Nanobody mutations against phosphoenolpyruvate--glycerone phosphotransferase

The target is phosphoenolpyruvate--glycerone phosphotransferase from Actinomycetes, possibly a single domain of it.

Target sequence: MVGLVLVSHSAGLATEAVALVLGIAGRDPPVAAAGGTDDGRLGTSLDLIEAAVRAVDQGDGVVLVPDLGSSVLTCRLVEEPGRVVVADVPFVEGAIAAAVTAGTGASLADVLAAAEEARAFRKL

Starting nanobody, numbered sequentially: QVQLVESGGGLVQAGGSLRLSCAASGYDVDSYNTGWFRQAPGKEREGVAAMGPGGSWTLYADSVKGRFTISRDKGKNTVYLQMDSLKPEDTATYYCAAYVRLRGEPWSVHWGQGTQVTVSS

Computed backbone of the complex, before any changes:
């Protein structure tokens, strides 16, 4: 299955976002949090993101979902051509769409496309 | 064996310029992602600029857009950070990092040792 990494400046937000995604999308896709700095402060850690990618990678690719634009810079450093990709999508809605699609056994390209559809989602 | 060595840091007046260099060995800088990070005293390390293989893309932190430029010289296997219009808040230790896969090894992050930039008011 395609793996997902939810990246946030907040360790707590990343952890709770993973719990929400698994609660809605089911527990079939591998989903991990990469939040905060190495010592748990507000920020991002390139090393934590790398470790989370390794933890969810089953050989079918990984999608990184950053919470804010400032997380994207760090995420893009671990992009791998055709295997590990950053989704520029809403954090919660994009992660849920990606997880539901990954849980069906869909390809990396289809998981990313499903996440990108969340850009058009409205609450009203 | 991958090594990254930063140089070009120093003391500069506000409004001044510096160019940092990240000399890479053990891999081709044009084949992998490279980033510049900085850490000020009492703050977390933050991403400043990043560049894809062959300069295919660049990305900057909002705080440095329009003032900093990432580039490379393939012939010297070196990545640069040109820093213009420097401000006291740019004072930090600057690190380069690369995400590399050598033959027979997994992808891994490699860090340089850092170079100090001090901007006086």
């Amino acid at each position: 299955m395609v793996g997902l990494v939810l990246v946030s400046h907040s360790a707590g937000l990343a952890t709770e976002a993973v719990a929400l995604v698994l609660g809605i999308a089911g527990r079939d896709p591998p989903v991990a949090a990469a939040g905060g700095t190495d010592d748990g402060r507000l920020g991002t850690s390139l090393d934590l993101i790398e470790a989370a990618v390794r933890a969810v990678d089953q050989g079918d690719g990984v999608v990184l979902v950053p919470d804010l634009g400032s997380s994207v810079l760090t995420c893009r450093l671990v992009e791998e051509p055709g295997r590990v990709v950053v989704a520029d999508v809403p954090f919660v809605e994009g992660a849920i769409a990606a997880a539901v699609t990954a849980g069906t056994g869909a390809s990396l390209a289809d998981v990313l496309a499903a996440a990108e559809e969340a850009r058009a989602f409205r609450k009203l | 064996q991958v090594q990254l060595v930063e140089s070009g840091g120093g003391l500069v007046q506000a409004g001044g310029s510096l160019r940092l260099s990240c000399a890479a060995s053990g891999y081709d800088v044009d084949s992998y992602n490279t980033g510049w990070f900085r850490q000020a005293p009492g703050k977390e390390r933050e991403g400043v600029a990043a560049m894809g293989p062959g300069g295919s893309w660049t990305l900057y932190a909002d705080s440095v857009k329009g003032r900093f430029t990432i580039s490379r010289d393939k012939g010297k296997n070196t990545v640069y950070l040109q820093m213009d219009s420097l401000k006291p808040e740019d004072t930090a230790t600057y690190y380069c990092a690369a995400y590399v896969r050598l033959r027979g090894e997994p992808w891994s992050v490699h860090w340089g040792q850092g170079t100090q930039v001090t901007v006086s008011s």

Every structure and effect described here comes from computer prediction, not measurement.

1. What do N33D and T34P do in CDR1, where N33 hydrogen-bonds to the backbone of target R76, L77 and E79, and T34 grazes L77? Together they are predicted to destabilize the complex greatly, leaving no reliable binding mode. Aspartate lacks asparagine's hydrogen-bond donor and proline may distort the backbone, so either could be responsible.

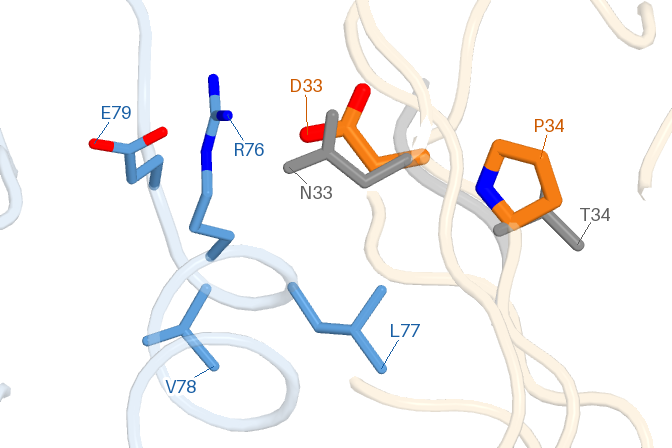
N33D and T34P overlaid on the earlier pose near target R76, L77 and E79, with old side chains gray, new ones orange and target residues blue. These views use one predicted model apiece and draw its polar contacts as dashes; the description keeps to bonds found in a majority of the models.

2. How does L59Y fare in CDR2, where leucine rests against target V72, L73 and R76? It is predicted to destabilize the complex. Tyrosine hydrogen-bonds to the backbone of target G69 but loses R76, suggesting that leucine's shape fits this helix better.

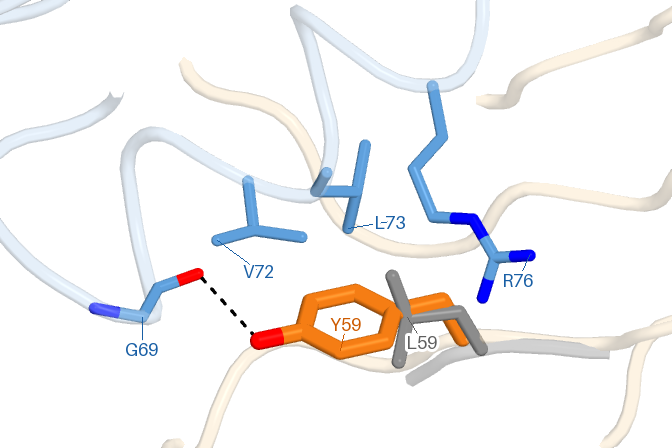
L59Y with target G69, V72, L73 and R76.

3. What follows from A97D in CDR3, where alanine just reaches target L46? Strong destabilization is predicted, and the nanobody cannot be placed with confidence. A larger, charged side chain probably fits poorly beside this hydrophobic patch.

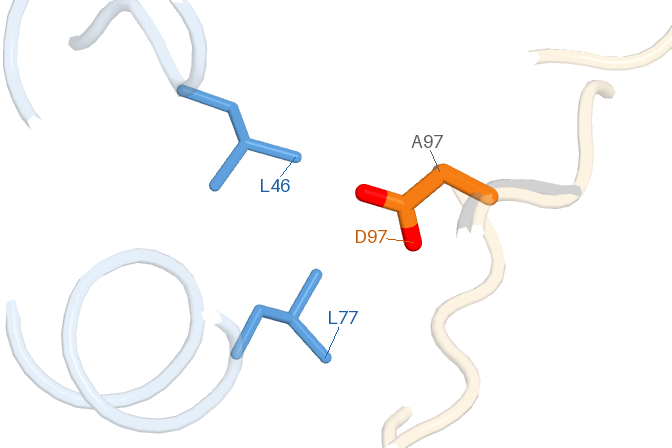
A97D overlaid on the earlier pose beside target L46 and L77.

4. What about Y99F with S108K in CDR3? Y99 contacts target E50, L77, V78 and E80, hydrogen-bonding to E80, while S108 skims E50 and R54. The pair is predicted to destabilize the complex. F99 keeps only L77 and V78, and K108 merely brushes E50. The missing hydroxyl is a plausible cause, though K108 may contribute.

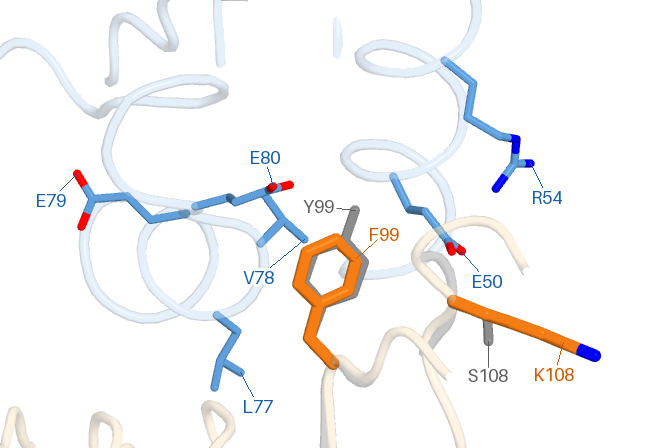
Y99F and S108K with target E50, R54, L77, V78 and E80.

5. Does R101K matter, at a CDR3 position with no lasting target contact? It is predicted to stabilize the complex, and this design replaces the start as the reference, the best so far, on which further mutations are made. K101 also stays clear of the target, while binder L59 loses target V72 and binder Y99 loses target E50. The contacts do not explain the gain.

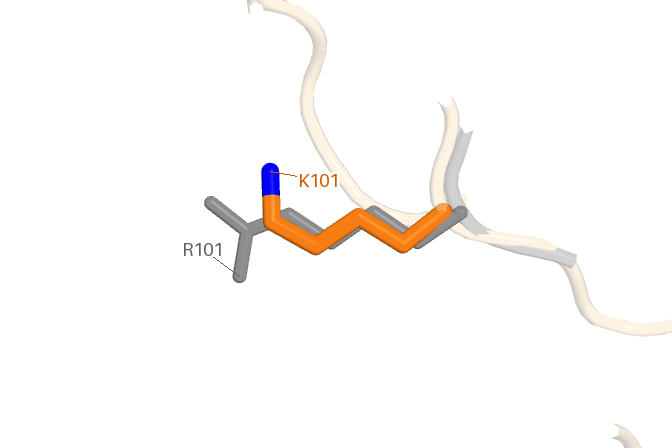
R101K, with no target residue close enough to draw.

6. What happens with W107R and S108L in CDR3? W107 lies against target E80 and hydrogen-bonds to it, its backbone bonds to R54, and S108 skims E50 and R54. Predicted stability is essentially unchanged, so the reference stays. R107 forms a salt bridge with E80, and L108 remains peripheral. Lost contacts may offset the bridge, including the backbone bond to R54 and binder Y99's hold on E80.

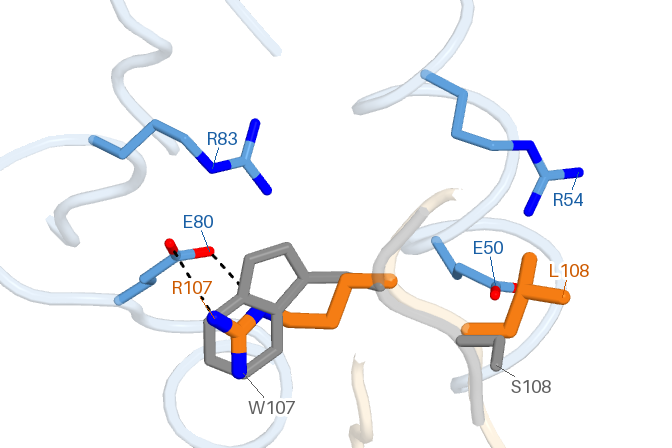
W107R and S108L with target E50, R54, E80 and R83.

7. How do P53W and S108G fare, when P53 in CDR2 has no regular target contact and S108 lightly touches target E50 and R54? They are predicted to stabilize the complex, and both join the reference. W53 settles against target P81, G108 grazes E50, and binder L59 and Y99 regain the contacts lost in design 5. The added aromatic surface may help, as may glycine's flexibility, but their effects cannot be separated.

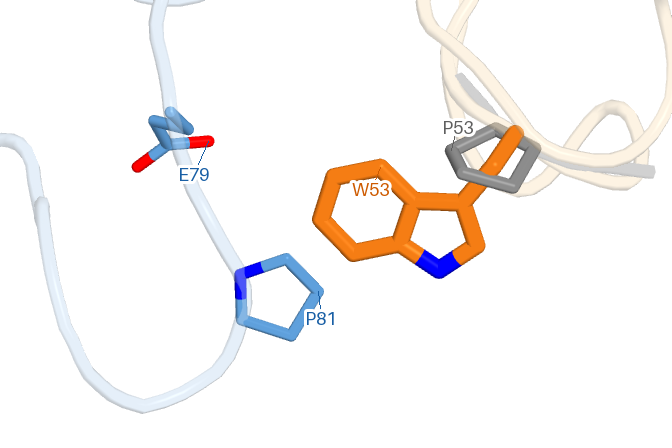
P53W with target E79 and P81.

8. What comes of A97L and G108Y, whose current residues only brush target L46 and E50, respectively? The prediction is a far less stable complex with no dependable pose. Leucine may crowd position 97, or tyrosine may disturb the CDR3 loop.

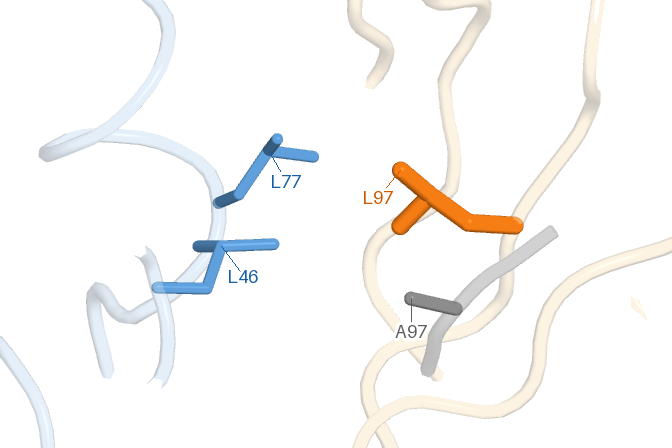
A97L beside target L46 and L77.

9. What does N33K do, given that asparagine touches target L77 and hydrogen-bonds to the backbone of R76 and L77? On its own, it is predicted to destabilize the complex severely, and no clear binding mode emerges. The short amide probably meets exposed carbonyls at the end of the target helix with a geometry lysine cannot match.

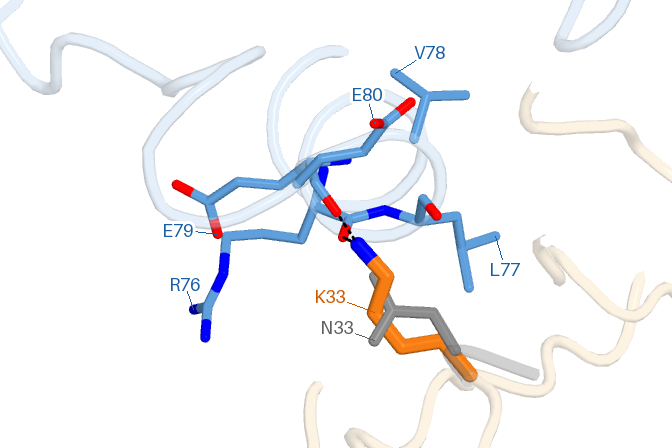
N33K with target R76, L77, V78, E79 and E80.

10. And N33Y with T34S, replacing that same backbone-bonding asparagine and the threonine that grazes target L77? A large loss of stability is predicted, with the nanobody's placement uncertain. Losing the amide could suffice, although serine's part is unknown.

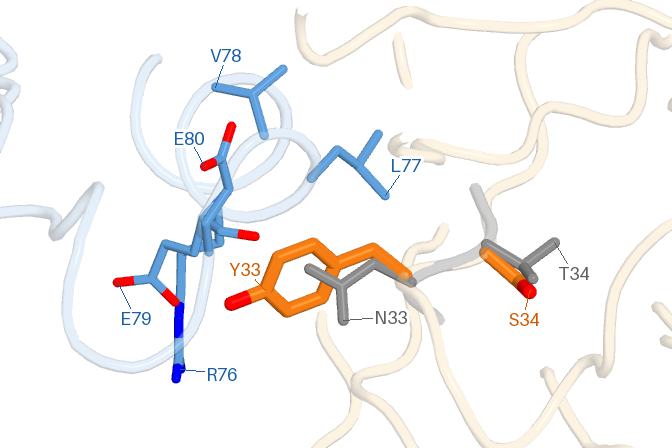
N33Y and T34S overlaid on the earlier pose near target R76, L77 and E79.

11. What is the effect of V109F in CDR3, where valine contacts target L46 and E50 and its backbone hydrogen-bonds to E50? It is predicted to destabilize the complex sharply. The ring keeps L46 and reaches L77 and V78, but leaves E50. Binder Y99 no longer rests against target E80, and binder W111 loses its hydrogen bond to target D47, suggesting that the bulk displaces neighbors.

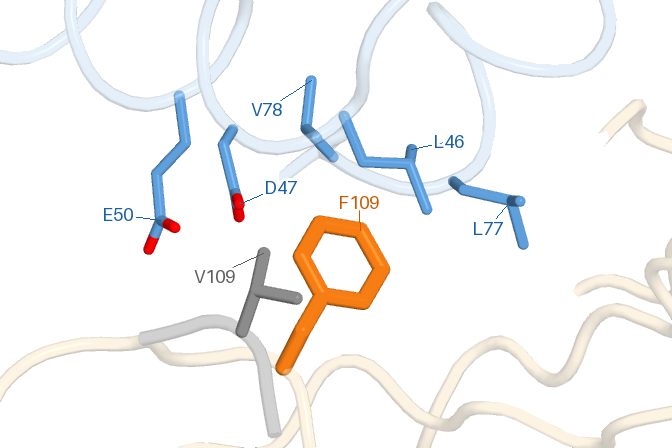
V109F with target L46, D47, E50, L77 and V78.

12. How do N33R and G108Q behave, when N33 bonds to the backbone of target R76 and L77 and G108 just reaches E50? Predicted stability falls steeply, and no trustworthy pose remains. Arginine may be too long to mimic asparagine, while glutamine's contribution is unresolved.

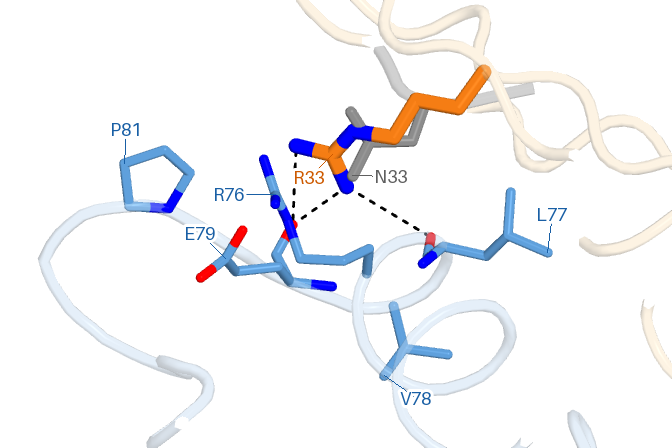
N33R with target R76, L77, V78, E79 and P81.

13. What does W57Y change in CDR2, where tryptophan lies against target R76? The mutation is predicted to destabilize the complex. Tyrosine keeps that contact and adds a hydrogen bond to the R76 backbone, while binder L59 loses target V72. Tryptophan's broader ring may cover the arginine better.

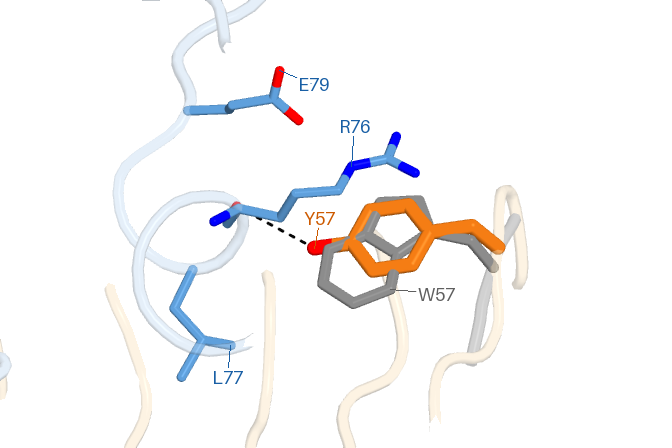
W57Y with target R76, L77 and E79.

14. What results from A50L in CDR2, where alanine nestles against target L73 and L77? Substantial destabilization is predicted. Leucine keeps both and adds R76, but contacts shift elsewhere: binder Y99 loses target E50 and bonds to target R83, and binder L59 loses target V72. The larger side chain probably pushes the partners out of their close fit.

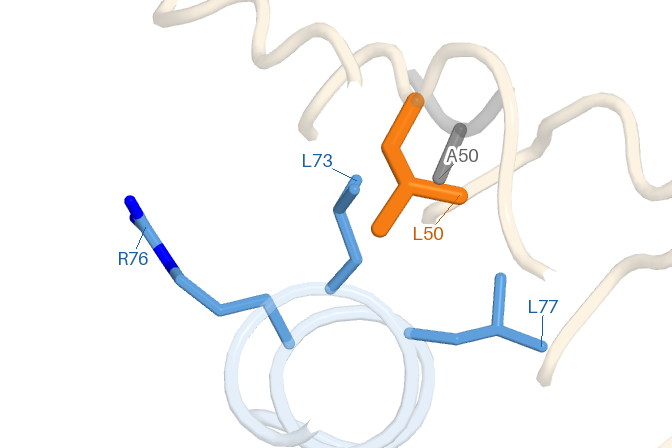
A50L with target L73, R76 and L77.

15. What about G35D in CDR1, where glycine lightly contacts target L77? The complex is predicted to be much less stable, with no well-defined arrangement. Glycine likely leaves room for the target leucine, and aspartate would bury a charge there.

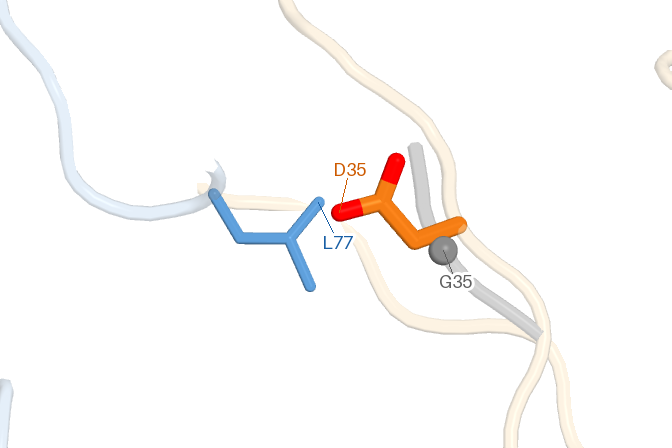
G35D overlaid on the earlier pose beside target L77.

16. How do A97S and Y99F combine? A97 grazes target L46, while Y99 contacts E50, L77, V78 and E80 and hydrogen-bonds to E80. They are predicted to destabilize the complex heavily, giving no credible pose. Y99F again removes a polar tip, and serine may be unwelcome near L46, but neither is tested alone.

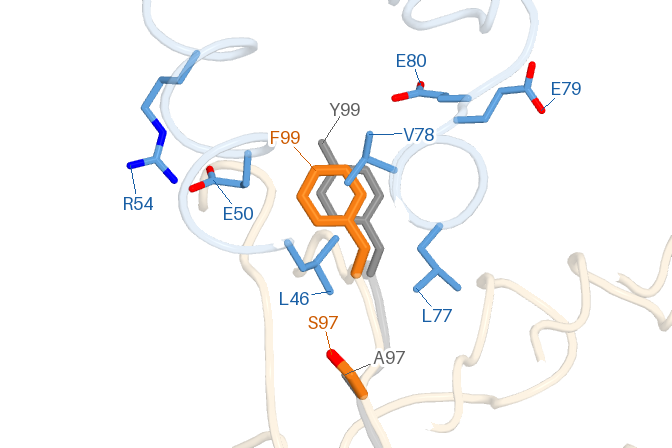
Y99F and A97S with target L46, E50, L77, V78 and E80.

17. What does Y99K do to that same tyrosine, which touches target E50, L77, V78 and E80 and hydrogen-bonds to E80? It is predicted to stabilize the complex and becomes the reference. Lysine gives up L77 but forms salt bridges with both E50 and E80 and hydrogen-bonds to the V78 backbone. This charge pairing apparently outweighs the nearby positive charge of target R54 and the loss of binder V109's backbone bond to E50.

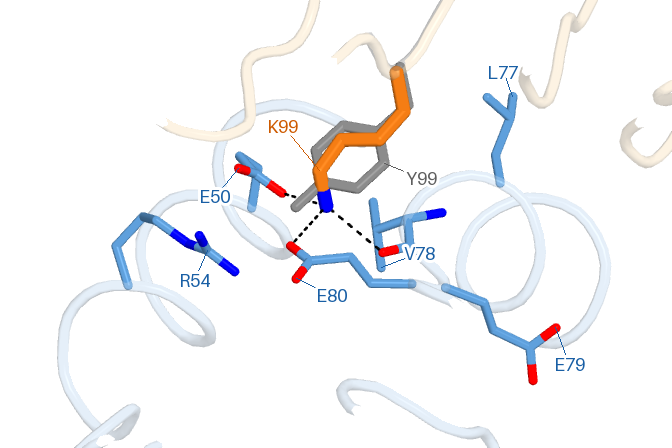
Y99K with target E50, R54, L77, V78 and E80.

Design 17 is the best overall. It carries P53W, Y99K, R101K and S108G, and is predicted, with a confidently modelled interface, to form a far more stable complex than the start.

Its sequence: QVQLVESGGGLVQAGGSLRLSCAASGYDVDSYNTGWFRQAPGKEREGVAAMGWGGSWTLYADSVKGRFTISRDKGKNTVYLQMDSLKPEDTATYYCAAKVKLRGEPWGVHWGQGTQVTVSS

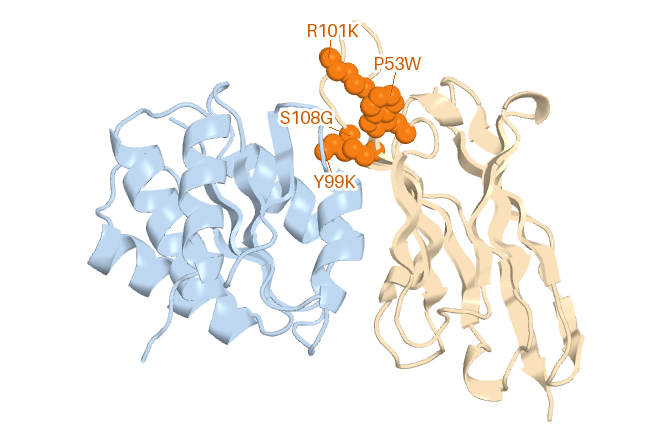
The whole final complex, with the target pale blue, the binder pale orange and side chains that differ from the start as orange spheres.

What does this target want from a binder? The predictions favor a close hydrophobic fit over target L46, V72, L73 and L77, supplied by binder F37, A50, L59, V109 and W111. Around that patch, they favor asparagine at binder position 33 for the backbone of target R76 and L77, tryptophan at 57 against target R76, and lysine at 99 between target E50 and E80. Binder position 107 meets target E80 through tryptophan, or about equally well through arginine when paired with S108L. Binder W53, beside target P81, and G108 are supported only as a pair, and K101 is favored for no evident reason.

The predictions argue against replacing binder N33, putting aspartate at the small G35 or A97, adding bulk at A50 or V109, and, more tentatively, removing the polar tip at position 99. As tyrosine at 57 and 59 shows, an extra hydrogen bond need not improve predicted binding.